Side-chain replacements in an antibody Fv modelled against ketopantoate hydroxymethyltransferase

A tyrosine on a strand of the target, approached by both antibody chains, was the most distinctive residue of the site. The target was a Bacillota sequence annotated as ketopantoate hydroxymethyltransferase, possibly a single domain. All structures and binding effects here were computed rather than measured, and may be mistaken.

Target sequence: MIPITFLEDVADYVDGRITKVVLNGYYEITDFDVKQVREGIINMEYKVHNGAVPLITLIELRDSSNNVISSNNVYVPITTDTIITQTIRVKEG

Starting Fv: VH: QVQLVESGGGVVQPGRSLRLSCAASGFTFSSYTMHWVRQAPGKGLEWVALIYLNPSNKYYADSVKGRFTISRDNSKNTVYLQVNTLRAEDTALYYCARFDGVKLGDKKVALDYWGQGTLVTVSS VL: QSVLTQPPSVSAAPGQMVTISCSGSSSYFAFPPVSWYQHLPGTAPKLLIYDNNKRPSGIPDRFSGSKSGTSVTLGITGLQTGDEADYYCGTLDLINRSWVFGGGTKLTVL

Backbone model:
Amino acid sequence: MIPITFLEDVADYVDGRITKVVLNGYYEITDFDVKQVREGIINMEYKVHNGAVPLITLIELRDSSNNVISSNNVYVPITTDTIITQTIRVKEG
Amino acid sequence: QVQLVESGGGVVQPGRSLRLSCAASGFTFSSYTMHWVRQAPGKGLEWVALIYLNPSNKYYADSVKGRFTISRDNSKNTVYLQVNTLRAEDTALYYCARFDGVKLGDKKVALDYWGQGTLVTVSS
Amino acid sequence: QSVLTQPPSVSAAPGQMVTISCSGSSSYFAFPPVSWYQHLPGTAPKLLIYDNNKRPSGIPDRFSGSKSGTSVTLGITGLQTGDEADYYCGTLDLINRSWVFGGGTKLTVL
């Protein structure tokens, strides 16, 4: 069994690796309003300003070397300034 | 220097299969989305398929869905196009191209480097 | 059918200027950044313009791009016989998570 405190350490490591969001494979966001770990959950919030992209269909979380940490297909039209909230939970299996 | 070298083309009968390869060098291959683009004789450029950095994330032109499969092997710096159930209209010069979309401050969104192509001829 | 519309051909004499338009659907969103490609006979396509109006290193400044609304334009000044080629616009298809080219424009230099 993996202790909960170690799962939190893994979440801290993953949070440290995530340095940017890439929308649609081309639009990079490095400024997070929220990026923190609480109780083994990585919480992230960031803004997508109107005019940045017309529609989000792919969200990737990457490290500084462009390794993909997380990849999600989505459908989010951007018609006003939009806040995106993402969470990642580290679990033992 | 960025290089993309396609191979695996040839003359084949309809209904047969080929595997096209594109060997990449001079850049961190795993950090780029890769595309296949073809040009039939006397026609314009036609996009065929792409594969994102996550190899499970791949998309095809309607004209090839169900028949073609794109894949990548990041350990070999190679992208593949498996071409099954070939038809006469698949006769074309097949290019491999690198997509560069992520650049802070610049939204490149472009196929910035191309190979010289590999010719597929589907003939009875 | 391409969702990006280009004129099928343009022509002008050496030293003159041409423009090539690329128009997308203005459905419900502005389309993503557009790139332009030169395809010379017997060669691989080459990136000329990205992000609507930016030149990669090595592309002369007589090639330019602009955007107005849902239309983008490639401009070529000081035409040379070596500019005779096919020209394509291209962009992401965000809905289908794929790529699209315009139908291409053949440039003839007298």
């Amino acid at each position: 069994m993996i202790p909960i405190t170690f799962l939190e350490d893994v979440a801290d490591y993953v949070d440290g690796r995530i340095t940017k969001v890439v929308l649609n494979g081309y639009y990079e966001i490095t400024d997070f309003d929220v990026k923190q770990v609480r109780e083994g959950i990585i919480n992230m919030e960031y803004k997508v300003h109107n005019g940045a992209v017309p529609l989000i269909t792919l969200i990737e979380l990457r490290d500084s070397s462009n390794n993909v940490i997380s990849s999600n297909n989505v459908y989010v039209p951007i018609t006003t300034d939009t806040i995106i909230t993402q969470t990642i939970r580290v679990k033992e299996g | 220097q960025v290089q993309l070298v396609e191979s695996g083309g040839g003359v084949v009968q309809p209904g047969r299969s080929l595997r096209l390869s594109c060997a990449a060098s001079g850049f961190t291959f795993s950090s780029y989305t890769m595309h296949w683009v073809r040009q039939a004789p006397g026609k314009g450029l036609e996009w065929v398929a792409l594969i994102y950095l996550n190899p499970s994330n791949k998309y095809y032109a309607d004209s090839v869905k169900g028949r073609f499969t794109i894949s990548r092997d990041n350990s070999k710096n190679t992208v593949y196009l498996q071409v099954n159930t070939l038809r006469a209209e698949d006769t074309a010069l097949y290019y491999c191209a690198r997509f560069d979309g992520v650049k802070l401050g610049d939204k490149k969104v472009a196929l910035d480097y191309w190979g010289q192509g590999t010719l597929v001829t589907v003939s009875s | 059918q391409s969702v990006l519309t280009q004129p099928p051909s343009v022509s002008a004499a050496p030293g003159q200027m041409v423009t090539i338009s690329c128009s997308g659907s203005s459905s419900y969103f502005a389309f993503p950044p557009v790139s332009w490609y030169q395809h010379l006979p017997g060669t691989a396509p080459k990136l000329l313009i990205y992000d609507n109006n930016k030149r990669p290193s090595g592309i002369p400044d007589r090639f330019s791009g602009s955007k107005s609304g849902t239309s983008v334009t490639l401009g070529i000044t000081g035409l040379q016989t070596g500019d005779e080629a096919d020209y394509y616009c291209g962009t992401l298809d965000l809905i289908n998570r794929s790529w699209v080219f315009g139908g291409g424009t053949k440039l003839t230099v007298l």

Residues are numbered sequentially along each chain, not by an antibody scheme. The tyrosine, target Y26, initially lay against heavy-chain V102 and V109 and light-chain P32, P33 and L92. CDR-H2 reached target L58, R62, V68 and N73, while CDR-L3 met the loop around target P54, L55 and T57. Each trial was compared with the baseline, the best design up to that point.

Trial 1. Heavy-chain N54M replaced a CDR-H2 asparagine that only grazed target S71. With this variant, binding was expected to increase relative to the baseline, and it was carried forward. The methionine packed against target V68 and S71. Its longer, nonpolar side chain probably covered surface that asparagine had left open.

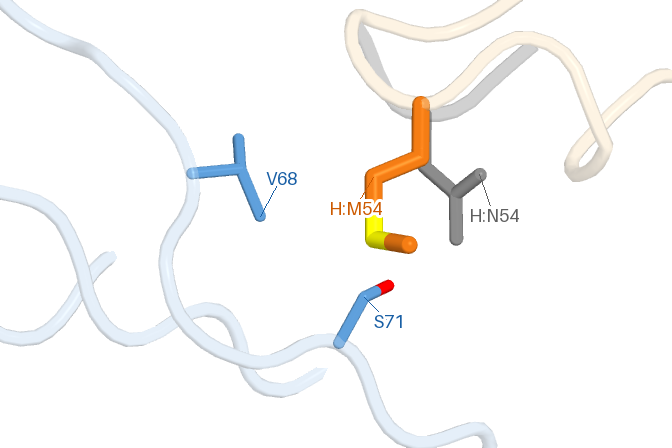
Heavy-chain N54M beside target V68 and S71, with the old side chain gray, the new one orange and target residues blue. Dashes in these pictures mark polar contacts in a single prediction; the text goes by what most predictions agree on, which may be fewer bonds.

Trial 2. Heavy-chain N57Y altered a CDR-H2 residue in marginal contact with target L58, S71 and N73. It rendered the Fv far less potent in predicted binding and was discarded. No reliable bound arrangement emerged, so new contacts could not be assigned. The aromatic ring may have been too large for the space.

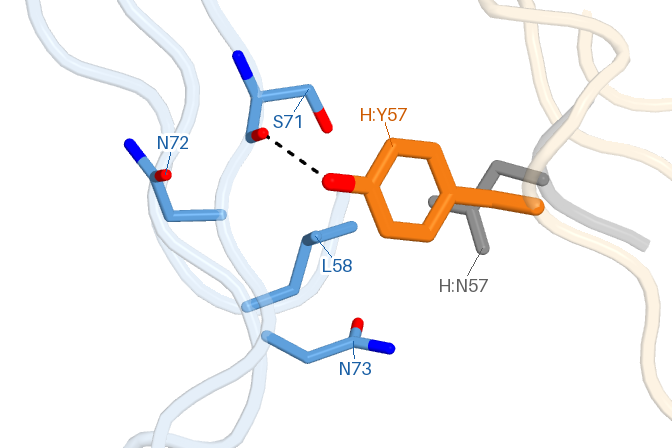
Heavy-chain N57Y with target L58, S71, N72 and N73.

Trial 3. Light-chain R97H replaced a CDR-L3 arginine that packed against target T57 and N73 and hydrogen-bonded to the backbone of target T57 and V74. The replacement was predicted to favor binding and joined the baseline. Histidine kept only the T57 packing, but heavy-chain N57 gained a hydrogen bond to target N73, and heavy-chain S31 gained packing and a backbone hydrogen bond at target N66. The more compact residue may have let the heavy chain settle closer.

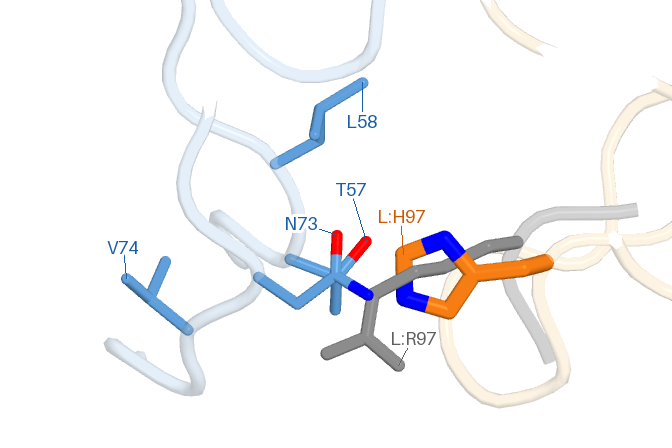
Light-chain R97H with target T57, L58, N73 and V74.

Trial 4. Light-chain L92Q changed a CDR-L3 leucine resting against target Y26. When it was introduced, modelled binding declined, and leucine was retained. Glutamine still met Y26 and added a hydrogen bond to the backbone of target N24, while the bond from heavy-chain S31 to target N66 disappeared. The new bond probably did not repay the cost of burying a polar amide beside the ring.

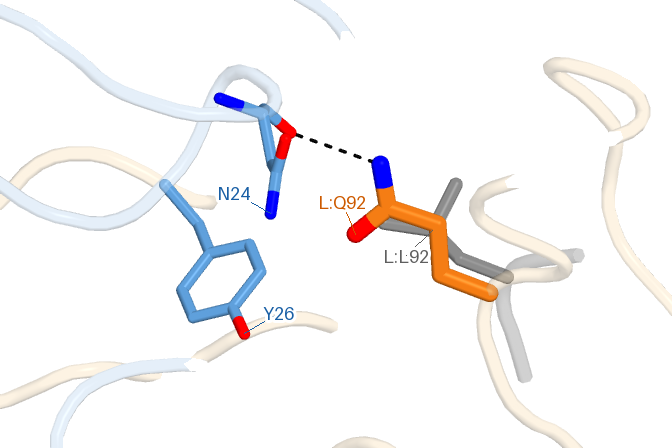
Light-chain L92Q with target N24 and Y26.

Trial 5. Light-chain F31L shortened a CDR-L1 residue that lay against target P54. Binding was expected to stay about level, and the baseline stood. Leucine made no persistent target contact, suggesting that the packing on P54 contributed little. The bond from heavy-chain S31 to target N66 vanished here too, so its loss alone was a poor explanation for declines elsewhere.

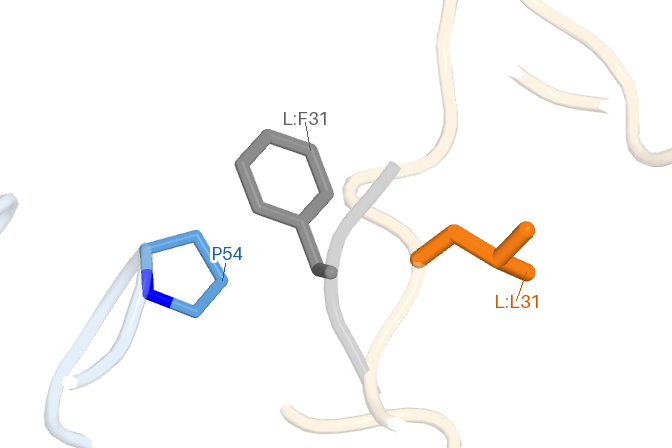
Light-chain F31L with target P54.

Trial 6. Light-chain F31V/P56L/I95V combined replacements at F31, which met target P54, at P56, which had no stable target contact, and at I95, which packed against target L55. The set left the Fv neither clearly more nor less potent in predicted binding and was not adopted. Neither V31 nor L56 engaged the target, and V95 only brushed target L55, T57 and Y75. Light-chain A30 took up contact with P54, perhaps offsetting the losses, although individual effects could not be separated.

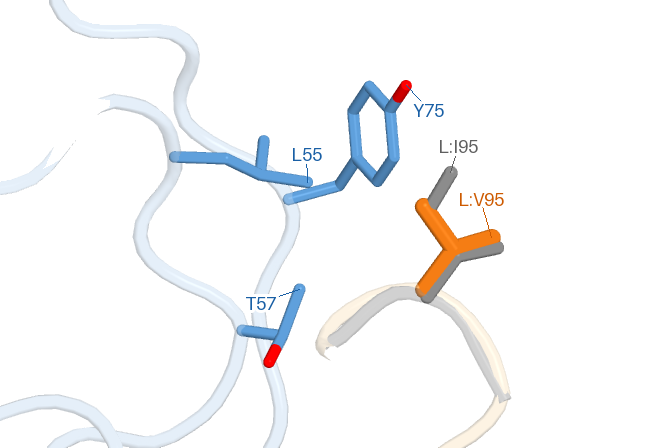
Light-chain I95V with target L55, T57 and Y75.

Trial 7. Light-chain L92E returned to the leucine beside target Y26. It strongly disfavored modelled binding and was rejected. Glutamate scarcely reached the ring. Heavy-chain V102 lost its packing on target V22, and the heavy-chain hydrogen bonds to target N66 and N73 disappeared. A carboxylate is costlier to strip of water than an amide, which may explain why this fared worse than glutamine.

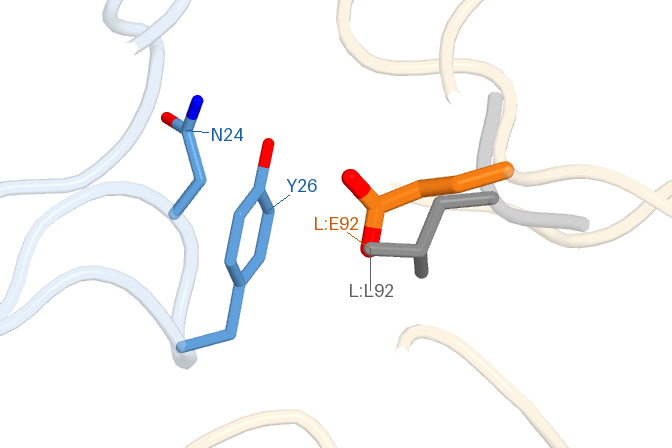
Light-chain L92E with target N24 and Y26.

Trial 8. Light-chain H97Q replaced the histidine packed against target T57. When it was introduced, predicted binding declined, so histidine stayed. Glutamine preserved that packing and hydrogen-bonded to target N73, but heavy-chain N57 lost its own bond to N73, and heavy-chain S31 lost its bond to target N66. The glutamine may simply have competed with the heavy chain for the same partner.

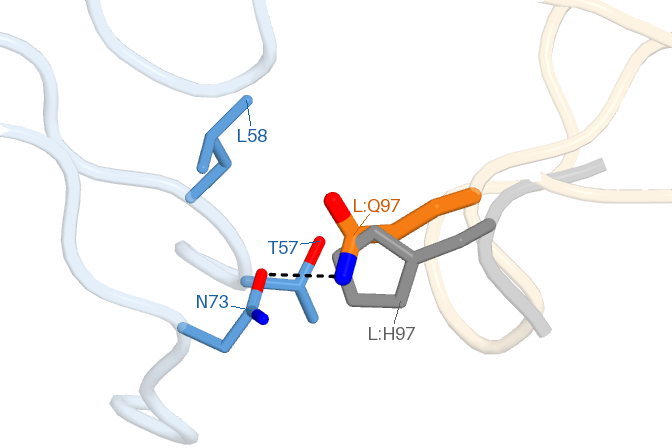
Light-chain H97Q with target T57, L58 and N73.

Trial 9. Light-chain L92M again varied the leucine that contacted target Y26. Binding was expected to remain about the same, and the baseline was unchanged. Methionine maintained the packing, although heavy-chain K107 lost contact with Y26 and heavy-chain S31 lost its bond to target N66. Together with glutamine and glutamate, this suggested that nonpolar character mattered more here than exact shape.

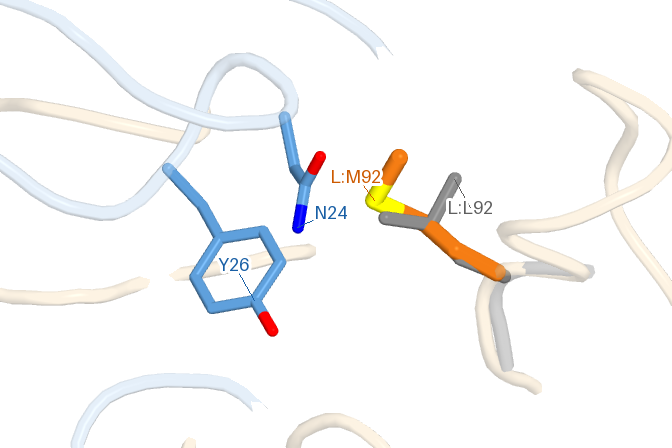
Light-chain L92M with target N24 and Y26.

Trial 10. Heavy-chain F99I was combined with light-chain F31T/P32L. In the baseline, F99 skimmed target G25, F31 packed against target P54, and P32 lightly touched target Y26. The combination left predicted potency essentially unchanged and was not kept. I99 had no lasting target contact, T31 packed against P54, and L32 grazed that proline. Heavy-chain K107 exchanged its Y26 contact for a hydrogen bond to the backbone of target G51, and heavy-chain V102 gained contact with target Y27. Gains and losses may have balanced.

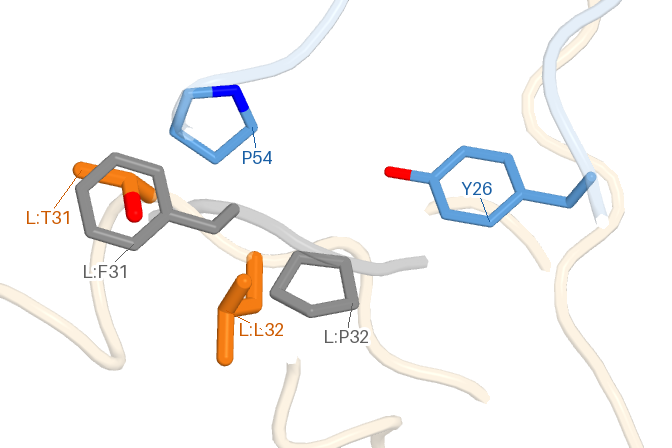
Light-chain F31T/P32L with target Y26 and P54.

Trial 11. Heavy-chain S30T/F99L/V109M altered S30 and F99, which were at the fringes of target N67 and G25 respectively, and V109, which packed against target Y26. The set was predicted to disfavor binding strongly and was discarded. T30 remained marginal, L99 made no consistent contact, and M109 spread across target G25 and Y26, while light-chain L92 lost its packing on Y26. Methionine may have crowded out that leucine, but no trial isolated it.

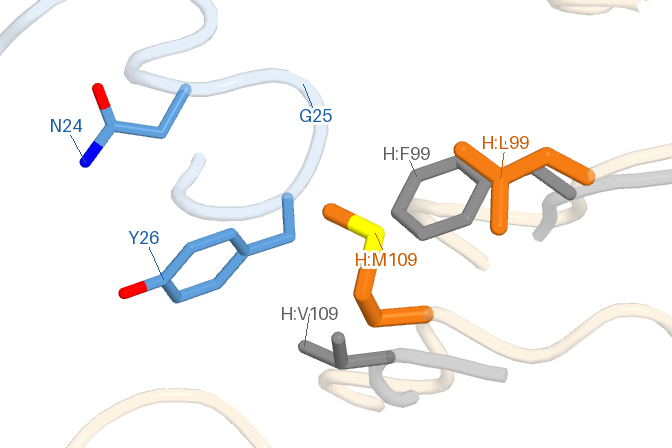
Heavy-chain F99L/V109M with target N24, G25 and Y26.

Trial 12. Heavy-chain Y52L replaced the CDR-H2 tyrosine lying against target L58. On its introduction, modelled binding fell sharply, and tyrosine was retained. The Fv could no longer be placed on the target with confidence. The broad ring may have provided coverage or loop support that leucine could not.

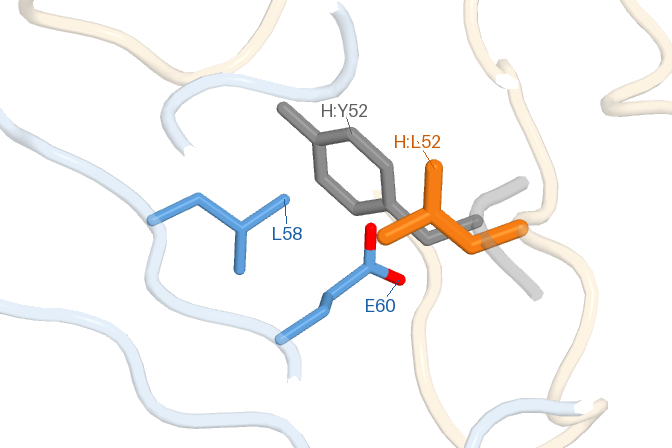
Heavy-chain Y52L with target L58 and E60.

Trial 13. Light-chain H97G removed the side chain that met target T57. Binding was expected to decrease greatly, and the variant was dropped. No dependable complex was obtained. Glycine probably left a gap or loosened CDR-L3, so the earlier benefit of histidine over arginine did not extend to removing the side chain altogether.

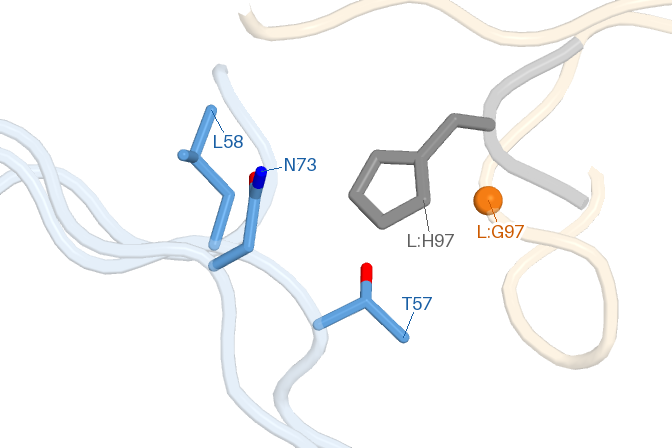
Light-chain H97G with target T57, L58 and N73.

Trial 14. Light-chain L94K replaced a CDR-L3 leucine that packed against target N24 and P54 and hydrogen-bonded through its backbone to target T57. It rendered the Fv much less potent in predicted binding and was rejected. The bound arrangement was too uncertain to interpret. A charged side chain was probably ill suited to this uncharged recess.

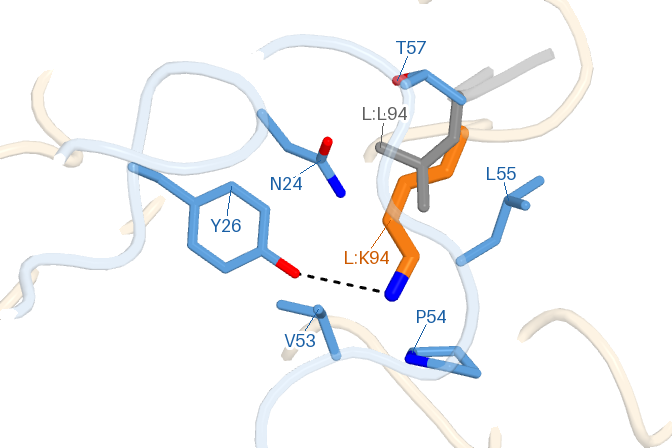
Light-chain L94K with target N24, Y26, V53, P54, L55 and T57.

Trial 15. Heavy-chain G101L added a side chain where CDR-H3 passed lightly over target G25 and Y26. It disfavored modelled binding, and glycine was kept. Both L101 and heavy-chain F99 now packed against Y26, but heavy-chain M54 lost contact with target S71, and the heavy-chain hydrogen bonds to target N66 and N73 disappeared. The added bulk may have shifted the heavy chain at the expense of its other contacts.

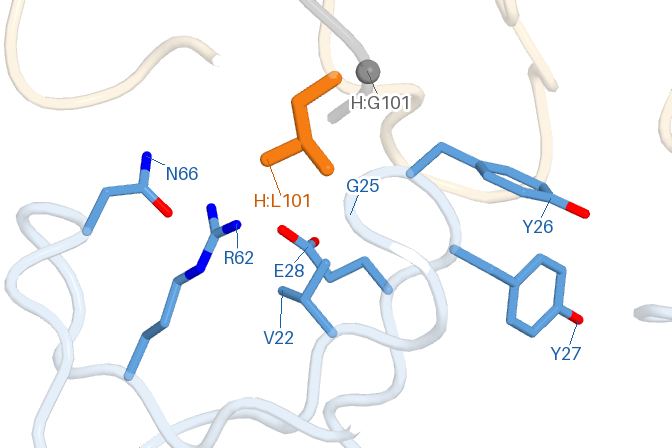
Heavy-chain G101L with target V22, G25, Y26, Y27, E28, R62 and N66.

Trial 16. Heavy-chain Y59H/L104S was combined with light-chain P33F. Previously, Y59 hydrogen-bonded to target N73, L104 grazed target E28, and P33 packed against target Y26. When these were introduced, predicted binding improved, and all three were carried forward. H59 only brushed N73, S104 had no regular target contact, F33 packed against Y26, and light-chain H97 gained packing on N73. Contact between aromatic rings at Y26 was a plausible benefit, but no single replacement could be credited.

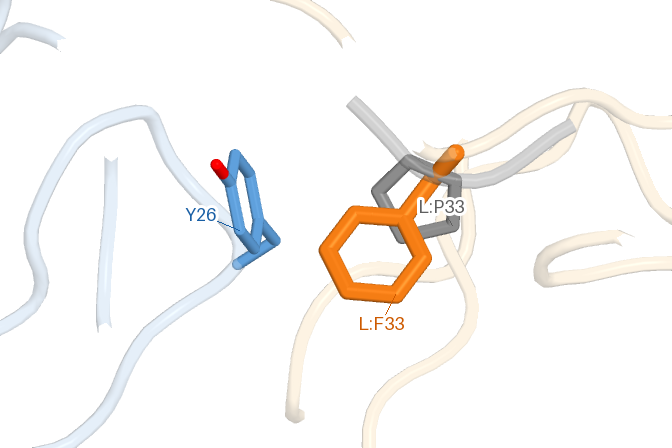
Light-chain P33F with target Y26.

The best design overall carried heavy-chain N54M/Y59H/L104S and light-chain P33F/R97H. It was predicted to bind far better than the starting Fv, with a confidently modelled interface.

Final Fv: VH: QVQLVESGGGVVQPGRSLRLSCAASGFTFSSYTMHWVRQAPGKGLEWVALIYLMPSNKHYADSVKGRFTISRDNSKNTVYLQVNTLRAEDTALYYCARFDGVKSGDKKVALDYWGQGTLVTVSS VL: QSVLTQPPSVSAAPGQMVTISCSGSSSYFAFPFVSWYQHLPGTAPKLLIYDNNKRPSGIPDRFSGSKSGTSVTLGITGLQTGDEADYYCGTLDLINHSWVFGGGTKLTVL

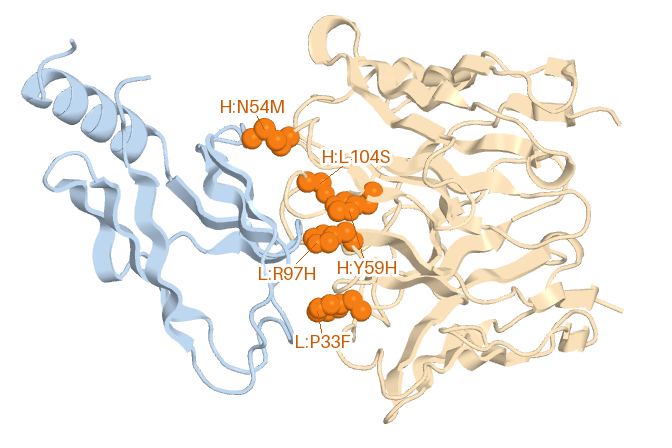
The final complex, with the target pale blue, the Fv pale orange and side chains differing from the start as orange spheres.

Overall, the predictions favored largely nonpolar packing around target Y26, supplied by heavy-chain V102, K107 and V109 and light-chain F33 and L92. Leucine or methionine suited light-chain 92, while glycine was preferred to leucine at heavy-chain 101. Along the target surface from L58 to N73, they favored an aromatic ring at heavy-chain 52, nonpolar side chains at heavy-chain 53 and 54, and a small hydrogen-bonding asparagine at heavy-chain 57. Near target N24, L55 and T57, they favored leucine at light-chain 94 and histidine at light-chain 97, whereas light-chain 31 tolerated change.

The predictions argued against polar or charged residues at light-chain 92, lysine at light-chain 94, glycine at light-chain 97, loss of the ring at heavy-chain 52, and added bulk at heavy-chain 57 or 101. An extra local contact was no guarantee of better predicted binding, particularly when existing contacts were displaced.